# Nanobody design against a DUF523 domain-containing protein

The target is a bacterial DUF523 domain-containing protein.

Target sequence: MALPPILVSACLVGLCSRYDGVCRPSTVCLDALRGLAWVPCCPEQLGGLPTPRLAADIDGGDGEAVLAGAARIIAKDGADVTASFLRGAEECGKIAAMLGARRAFLKARSPSCAVTGVIGVTAALLRRQGLTLDEF

Starting nanobody, numbered sequentially: QVQLQESGGGLVQAGGSLRLSCAASGSIFSRYPIGWYRQAPGKEREFVAAIFYNGYAKYADSVKGRFTISRDNAKNTVYLQMNSLKPEDTAVYYCAVLGDKDYDADYWGQGTQVTVSS

In silico complex, binder last:
């Protein structure tokens, strides 16, 4: 039986989906993916945010707090982009469910994808769905 | 070491123009979006404008149509052209790096005073 694909933060594999539109692949992540099936996702783009866009961060907690409605995501111009981040997390969760994905390789220090420190919104949702998360 | 250096502030009459400059180190200039915030006395800093590597620009609503942000890659410099200035534009203007926390580039200039007289 073939292993289900790994969900991976799109920027780690070199898609130009970062907030600044710059393409910055992770050689460490690409090496870890060698010989494995994977599907890239950008939660922020899936949530309807443009590329490029002003950087945003969690205000008042972590990704779990955002999922609970207790914290917000604020862009550098003061715009509240919480709904977009939640939508993107939900879309990543759908992709994971449809593919039977059990693992995700996620971008460190991201308001969507960070696993350590302040957990991101998408990382928190995927963990709730039972995925094993690795950070890059 | 100084990463961002503003210049070009001053006193100008309402309706006038002023151009601010922000000189950045090459490593900052090539890696991060750069922009401007301003702070009037007794108020919080507010976003004014940002420019991305590809030349896309974003503006606060209060300055759209009057202010233009641009970049000169040869000089590692970002400019803010401020036209049709109003007394409400009086503030200290700060050049800033608008990167995400991935590189935690929380760099601000020292600020340059812009005063718009009636």
């Amino acid at each position: 039986m073939a292993l289900p694909p790994i969900l991976v933060s799109a920027c780690l594999v070199g898609l130009c989906s970062r907030y600044d539109g710059v393409c910055r692949p992770s050689t460490v992540c690409l090496d870890a993916l060698r010989g494995l099936a994977w599907v890239p996702c950008c939660p922020e783009q899936l949530g309807g945010l443009p590329t490029p866009r002003l950087a945003a961060d969690i205000d008042g907690g972590d990704g779990e707090a955002v999922l609970a409605g207790a914290a917000r995501i604020i862009a550098k111009d003061g715009a509240d982009v919480t709904a977009s981040f939640l939508r993107g997390a939900e879309e990543c969760g759908k992709i994971a469910a449809m593919l039977g994905a059990r693992r995700a390789f996620l971008k460190a220090r991201s308001p969507s994808c960070a696993v350590t420190g302040v957990i991101g919104v998408t990382a928190a949702l995927l963990r709730r769905q039972g995925l094993t998360l690795d950070e890059f | 070491q100084v990463q961002l250096q503003e210049s070009g502030g001053g006193l100008v009459q309402a309706g006038g123009s002023l151009r601010l400059s922000c000189a950045a180190s090459g490593s900052i200039f090539s890696r991060y979006p750069i922009g401007w915030y301003r702070q009037a006395p007794g108020k919080e800093r507010e976003f004014v404008a940002a420019i991305f590597y590809n030349g896309y620009a974003k503006y606060a609503d209060s300055v759209k149509g009057r202010f233009t942000i641009s970049r000169d890659n040869a000089k590692n410099t970002v400019y803010l052209q401020m036209n049709s200035l109003k007394p409400e534009d009086t503030a200290v203007y700060y050049c800033a790096v608008l990167g995400d926390k991935d590189y935690d580039a929380d760099y601000w200039g020292q600020g340059t005073q812009v005063t718009v007289s009636s």

Every structure and binding outcome here comes from computation rather than experiment.

## CDR2 and CDR3 side chains

The first design, p.Phe52Asp + p.Asp102Trp, ranks far lower than the starting nanobody, our initial reference. In that reference, CDR2's Phe52 rests against target Asp20, Pro52, Arg53 and Leu54, while CDR3's Asp102 forms salt bridges with target Arg18, Lys107 and Arg109. The mutant cannot be placed reliably. Trading a packing ring for a charge, and a paired charge for a ring, plausibly mismatches both sites.

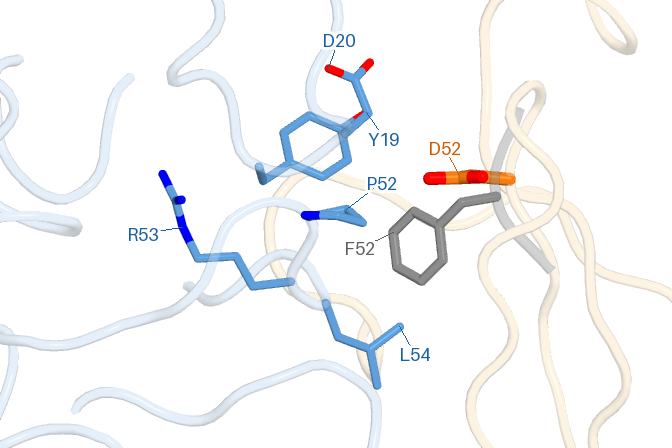
p.Phe52Asp overlaid on the reference pose near target Asp20, Pro52 and Leu54, with the old side chain gray, the new one orange and target residues blue. The close-ups each come from a single predicted structure, whose polar contacts are dashed; some don't hold up in repeat predictions, and the text doesn't count them.

With p.Lys101Arg in CDR3, predicted affinity is higher. Like lysine, arginine forms a salt bridge with target Asp57 and lies against Arg109, but it also touches Val118 and hydrogen-bonds to that residue's backbone. Its broad guanidinium group offers more hydrogen-bond donors, which probably explains the gain. This design becomes the reference.

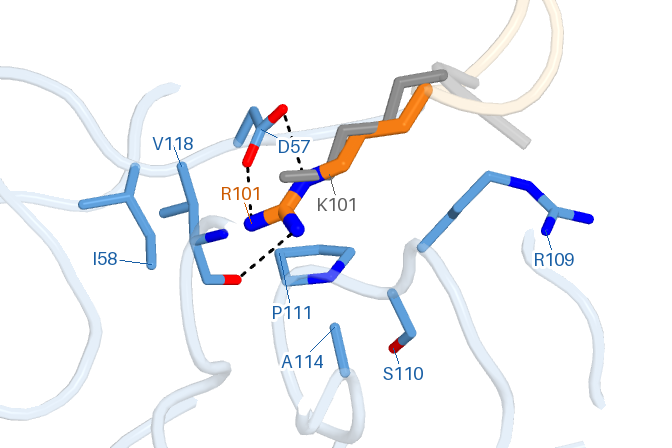
p.Lys101Arg among target Asp57, Arg109 and Val118.

The CDR2 pair p.Tyr56Ala + p.Lys58Asn ranks about level with the reference. Alanine gives up most of the tyrosine's contact with target Pro52. Asparagine still sits against target Leu54 but loses the salt bridge to Asp77. Both lost contacts therefore appear dispensable, though the mutations are not kept.

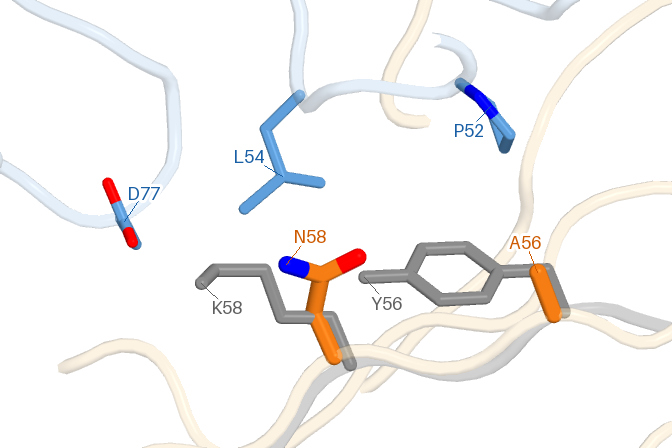
p.Tyr56Ala + p.Lys58Asn beside target Pro52, Leu54 and Asp77.

Next, p.Pro33Ile + p.Asp102Thr is expected to hurt. In CDR1, isoleucine contacts target Tyr19 and Asp20 as proline does. Neutral Thr102 touches target Arg109 and hydrogen-bonds to its backbone, but the salt bridges to Lys107 and Arg109 vanish. CDR2 also sheds several contacts. The missing charge is a plausible cause, although the two mutations cannot be separated.

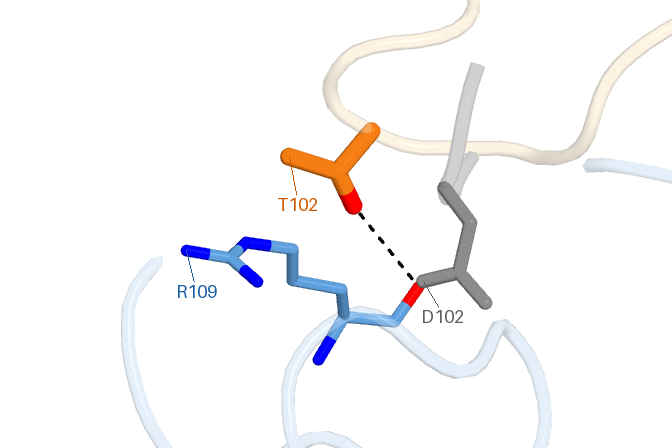
p.Asp102Thr beside target Arg109, with the earlier binder overlaid on the new pose.

## The CDR3 backbone and its neighbours

Predicted affinity is much lower for p.Tyr32His + p.Lys58Leu + p.Gly99Arg. CDR1's His32 gains a hydrogen bond to target Tyr19, which tyrosine only grazes. Leu58 stays against target Leu54 without the Asp77 salt bridge, and Arg99 keeps glycine's backbone hydrogen bond to target Lys76. Since that salt bridge seemed dispensable earlier, the contacts leave the drop unexplained. A bulky cation near Lys76 is one possible cause.

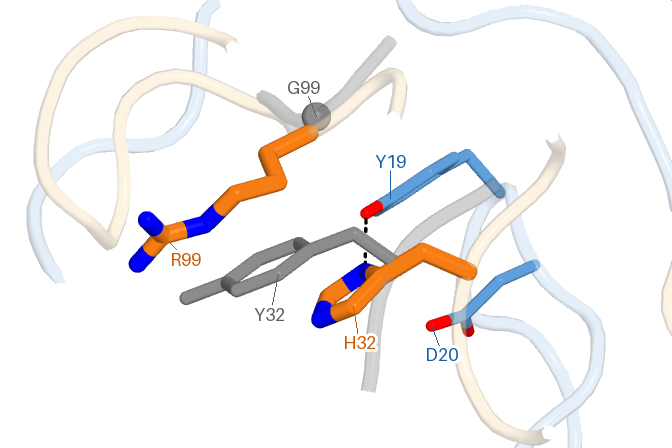
p.Tyr32His + p.Gly99Arg with target Tyr19 and Asp20.

The single CDR3 mutation p.Asp104Pro ranks lower. Neither residue makes a stable target contact, yet two backbone hydrogen bonds disappear: binder Gly99 to target Lys76, and binder Asp100 to target Tyr19. Proline restricts backbone geometry and lacks an amide hydrogen, so it may reshape the loop from a distance.

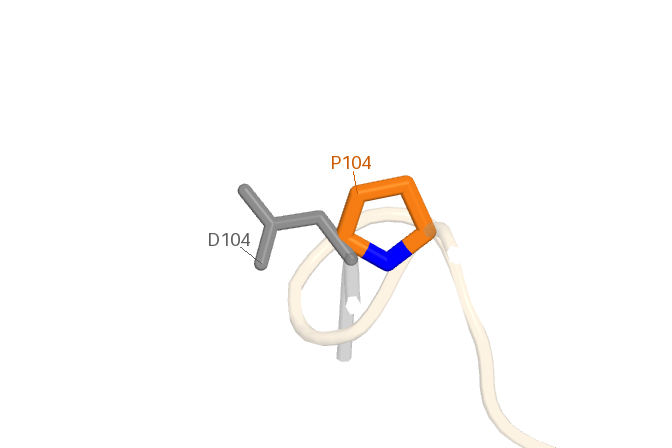
p.Asp104Pro, with no target residue near enough to draw.

Combining p.Asn54Gln + p.Gly99Ala + p.Arg101Phe is expected to hurt badly. No trustworthy binding arrangement emerges. In the reference, CDR2's Asn54 only brushes target Pro52 and Gly99 bonds through its backbone, whereas Arg101 engages target Asp57 and Val118. Phenylalanine can supply neither arginine's charge nor its side-chain hydrogen bonds, making it the likeliest culprit, though it is not tested alone.

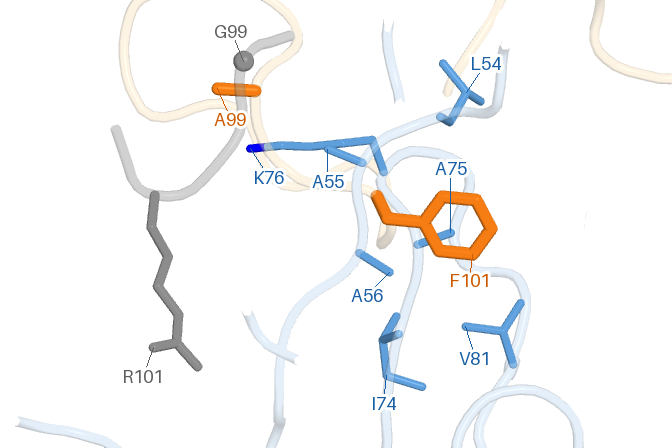
p.Gly99Ala + p.Arg101Phe overlaid on the reference pose, with target Leu54, Ala55 and Lys76.

## Around target Arg18 and Tyr19

The design p.Pro33Leu + p.Phe52Trp + p.Asp102Glu ranks far lower. Leu33 contacts target Leu54 instead of Tyr19 and Asp20. Trp52 keeps phenylalanine's partners and adds a hydrogen bond to the Tyr19 backbone, while Glu102 pairs with target Arg18 and Lys107 rather than Lys107 and Arg109. Binder Asp100 loses its backbone bond to Tyr19. Enlarging both 33 and 52 may crowd this surface despite the added bond.

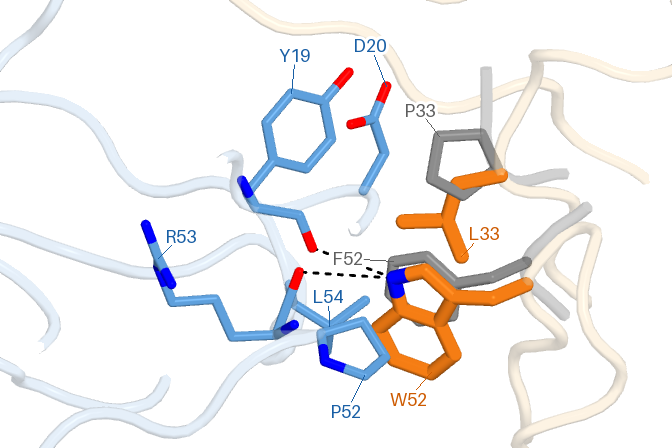
p.Pro33Leu + p.Phe52Trp against target Tyr19, Asp20, Pro52, Arg53 and Leu54.

Within CDR3, p.Asp100Gly + p.Asp102Glu + p.Tyr103Asp is expected to help. Gly100 gives up packing against target Tyr19 but retains the backbone hydrogen bond. The longer Glu102 trades its predecessor's salt bridges for one with target Arg18, lies against Tyr19 and Arg109, and hydrogen-bonds to Arg109 through the backbone.

Tyr103 has no lasting contact in the reference, whereas Asp103 pairs with Arg18 and both touches and hydrogen-bonds to Tyr19. Two carboxylates now meet one target arginine, a plausible source of the gain. Glu102's presence in the preceding design also shows why a group's result cannot be assigned to each member. All three mutations enter the reference.

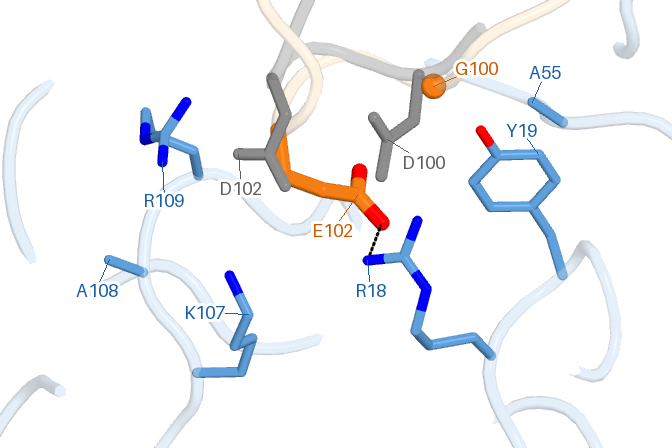
p.Asp100Gly + p.Asp102Glu near target Arg18, Tyr19, Lys107 and Arg109.

On its own, p.Gly99Ala leaves predicted affinity essentially unchanged. The backbone bond to target Lys76 survives, although binder Arg101 loses its contacts with target Val118 and its packing on Arg109. A methyl group thus seems tolerable here, and the Val118 contacts may not always be needed. The reference keeps glycine.

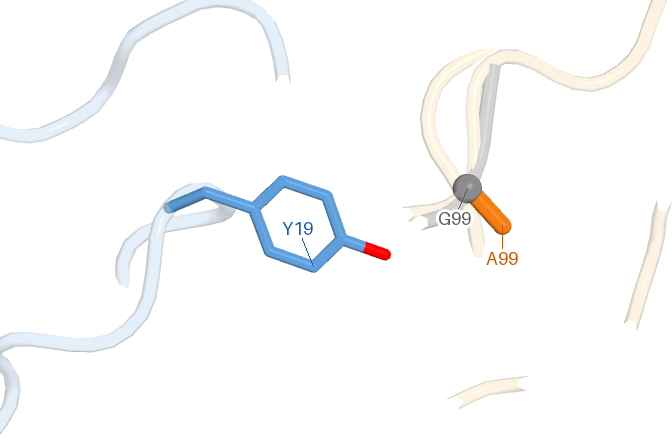
p.Gly99Ala near target Tyr19.

For p.Gly100Ala + p.Asp103Tyr, predicted affinity is lower. Ala100 keeps the backbone bond to target Tyr19 and adds some packing. Tyr103, however, replaces none of the aspartate's interactions with target Arg18 and Tyr19, and binder Glu102 loses a backbone-to-backbone bond with target Arg109. The losses at 103 look like the more probable cause.

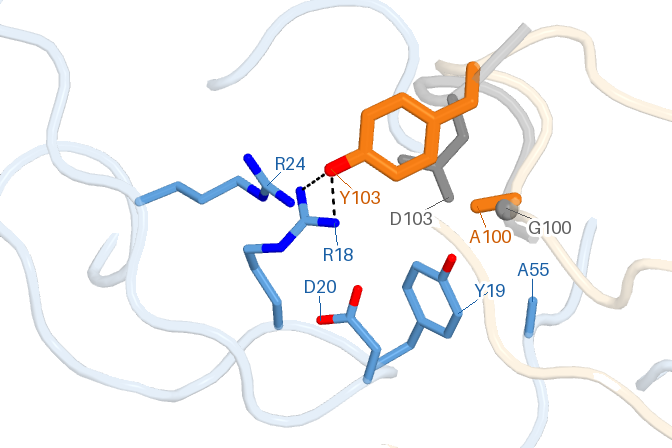
p.Gly100Ala + p.Asp103Tyr with target Arg18, Tyr19 and Arg24.

## The interface rim and CDR3

The pair p.Ala57Thr + p.Ala105Val ranks higher. Neither binder position, in CDR2 and CDR3 respectively, holds a steady target contact before or after, so contacts do not explain the result. Both new side chains are beta-branched and might stabilize the loops' shape. The pair is carried into the reference.

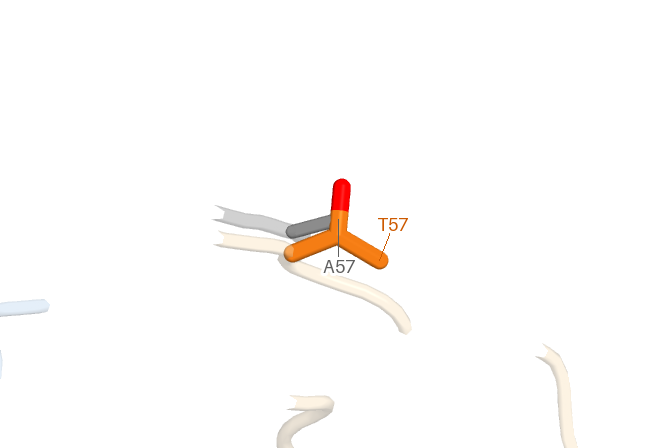
p.Ala57Thr, with no target residue within drawing range.

Predicted affinity is lower with p.Arg31Lys + p.Tyr53His + p.Leu98Phe. CDR1's Arg31 sits near the like-charged target Arg24; lysine remains positive and only skims Asp20, Val22 and Arg24. CDR2's His53 brushes target Asp20 and Val22, where tyrosine has no stable contact. Phe98 lies against target Lys76 as leucine does, but binder Arg101 loses its packing on target Arg109 and its bond to Val118. The larger ring may nudge CDR3, though no mutation is isolated.

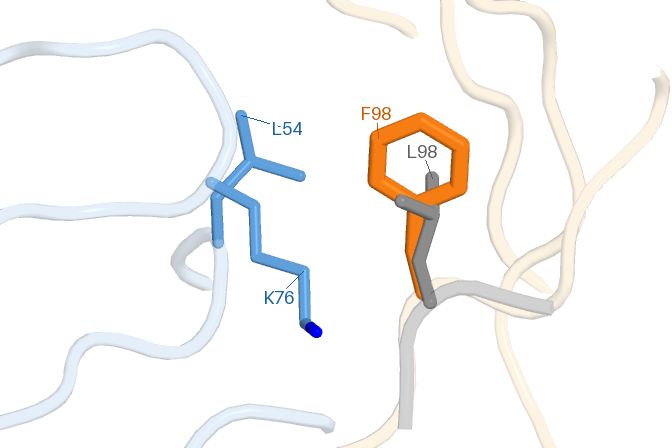
p.Leu98Phe beside target Leu54 and Lys76.

Repeated on the current reference, p.Asp104Pro is expected to hurt. Proline makes only glancing contact with target Arg109, and binder Asp103 now lies near the like-charged target Asp20. Two similar outcomes in different backgrounds suggest that proline distorts this loop.

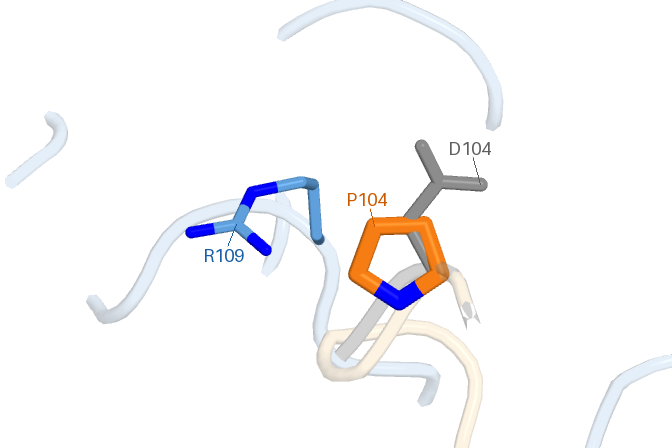
p.Asp104Pro near target Arg109.

Alone, p.Asp103Tyr ranks far lower. Tyrosine hydrogen-bonds to target Arg24 but abandons the Arg18 salt bridge and the Tyr19 contacts. Binder Arg101 also loses its bonds to the backbones of target Arg109 and Ser110, and a new salt bridge between binder Glu102 and target Lys107 does not compensate. This isolates Asp103 as a major contributor to predicted affinity.

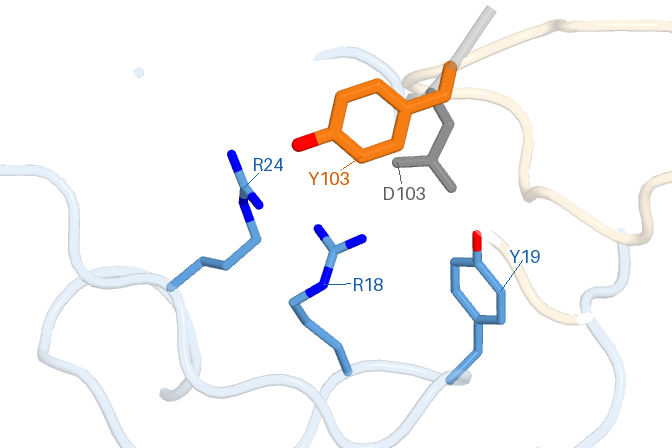
p.Asp103Tyr among target Arg18, Tyr19 and Arg24.

## What the target wants from a binder

The best design carries p.Ala57Thr + p.Asp100Gly + p.Lys101Arg + p.Asp102Glu + p.Tyr103Asp + p.Ala105Val. It ranks far higher than the start, with a confidently modelled interface.

Final sequence: QVQLQESGGGLVQAGGSLRLSCAASGSIFSRYPIGWYRQAPGKEREFVAAIFYNGYTKYADSVKGRFTISRDNAKNTVYLQMNSLKPEDTAVYYCAVLGGREDDVDYWGQGTQVTVSS

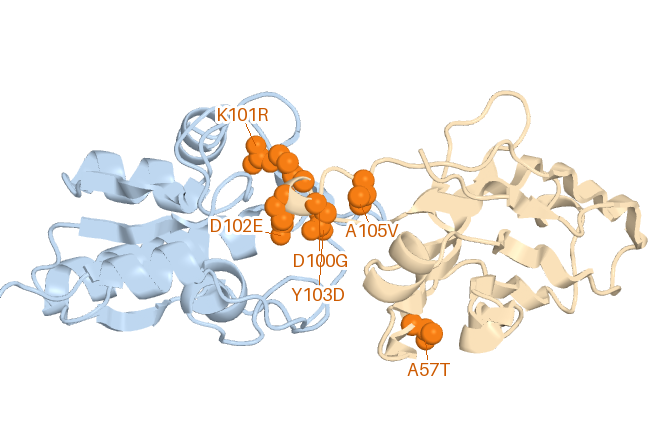
The final complex, with the target pale blue, the binder pale orange and the side chains changed from the start as orange spheres.

The predictions favor a CDR3 that matches the target's charges. Arginine at 101 pairs with target Asp57 and bonds to the backbones of Arg109, Ser110 and Val118. Glutamate at 102 and aspartate at 103 meet target Arg18, with the clearest evidence for Asp103, which also engages Tyr19. Binder positions 99 and 100 bond through their backbones to target Lys76 and Tyr19; glycine serves at both, and alanine is tolerated at 99. Away from the contacts, binder Thr57 and Val105 are favored as a pair.

The best model also retains binder Pro33 against target Tyr19, Phe52 against Pro52 and Leu54, and Leu98 against Lys76. These are replaced only in combinations, all ranking lower. Framework Tyr37 and Phe47 contact target Lys76 and Leu54 respectively but remain untested, while binder Tyr56 and Lys58 appear replaceable.

The predictions argue most directly against tyrosine at 103 and proline at 104. More tentatively, they disfavor removing the charge at 101 or 102 and adding bulk at 33, 52, 98 or 99.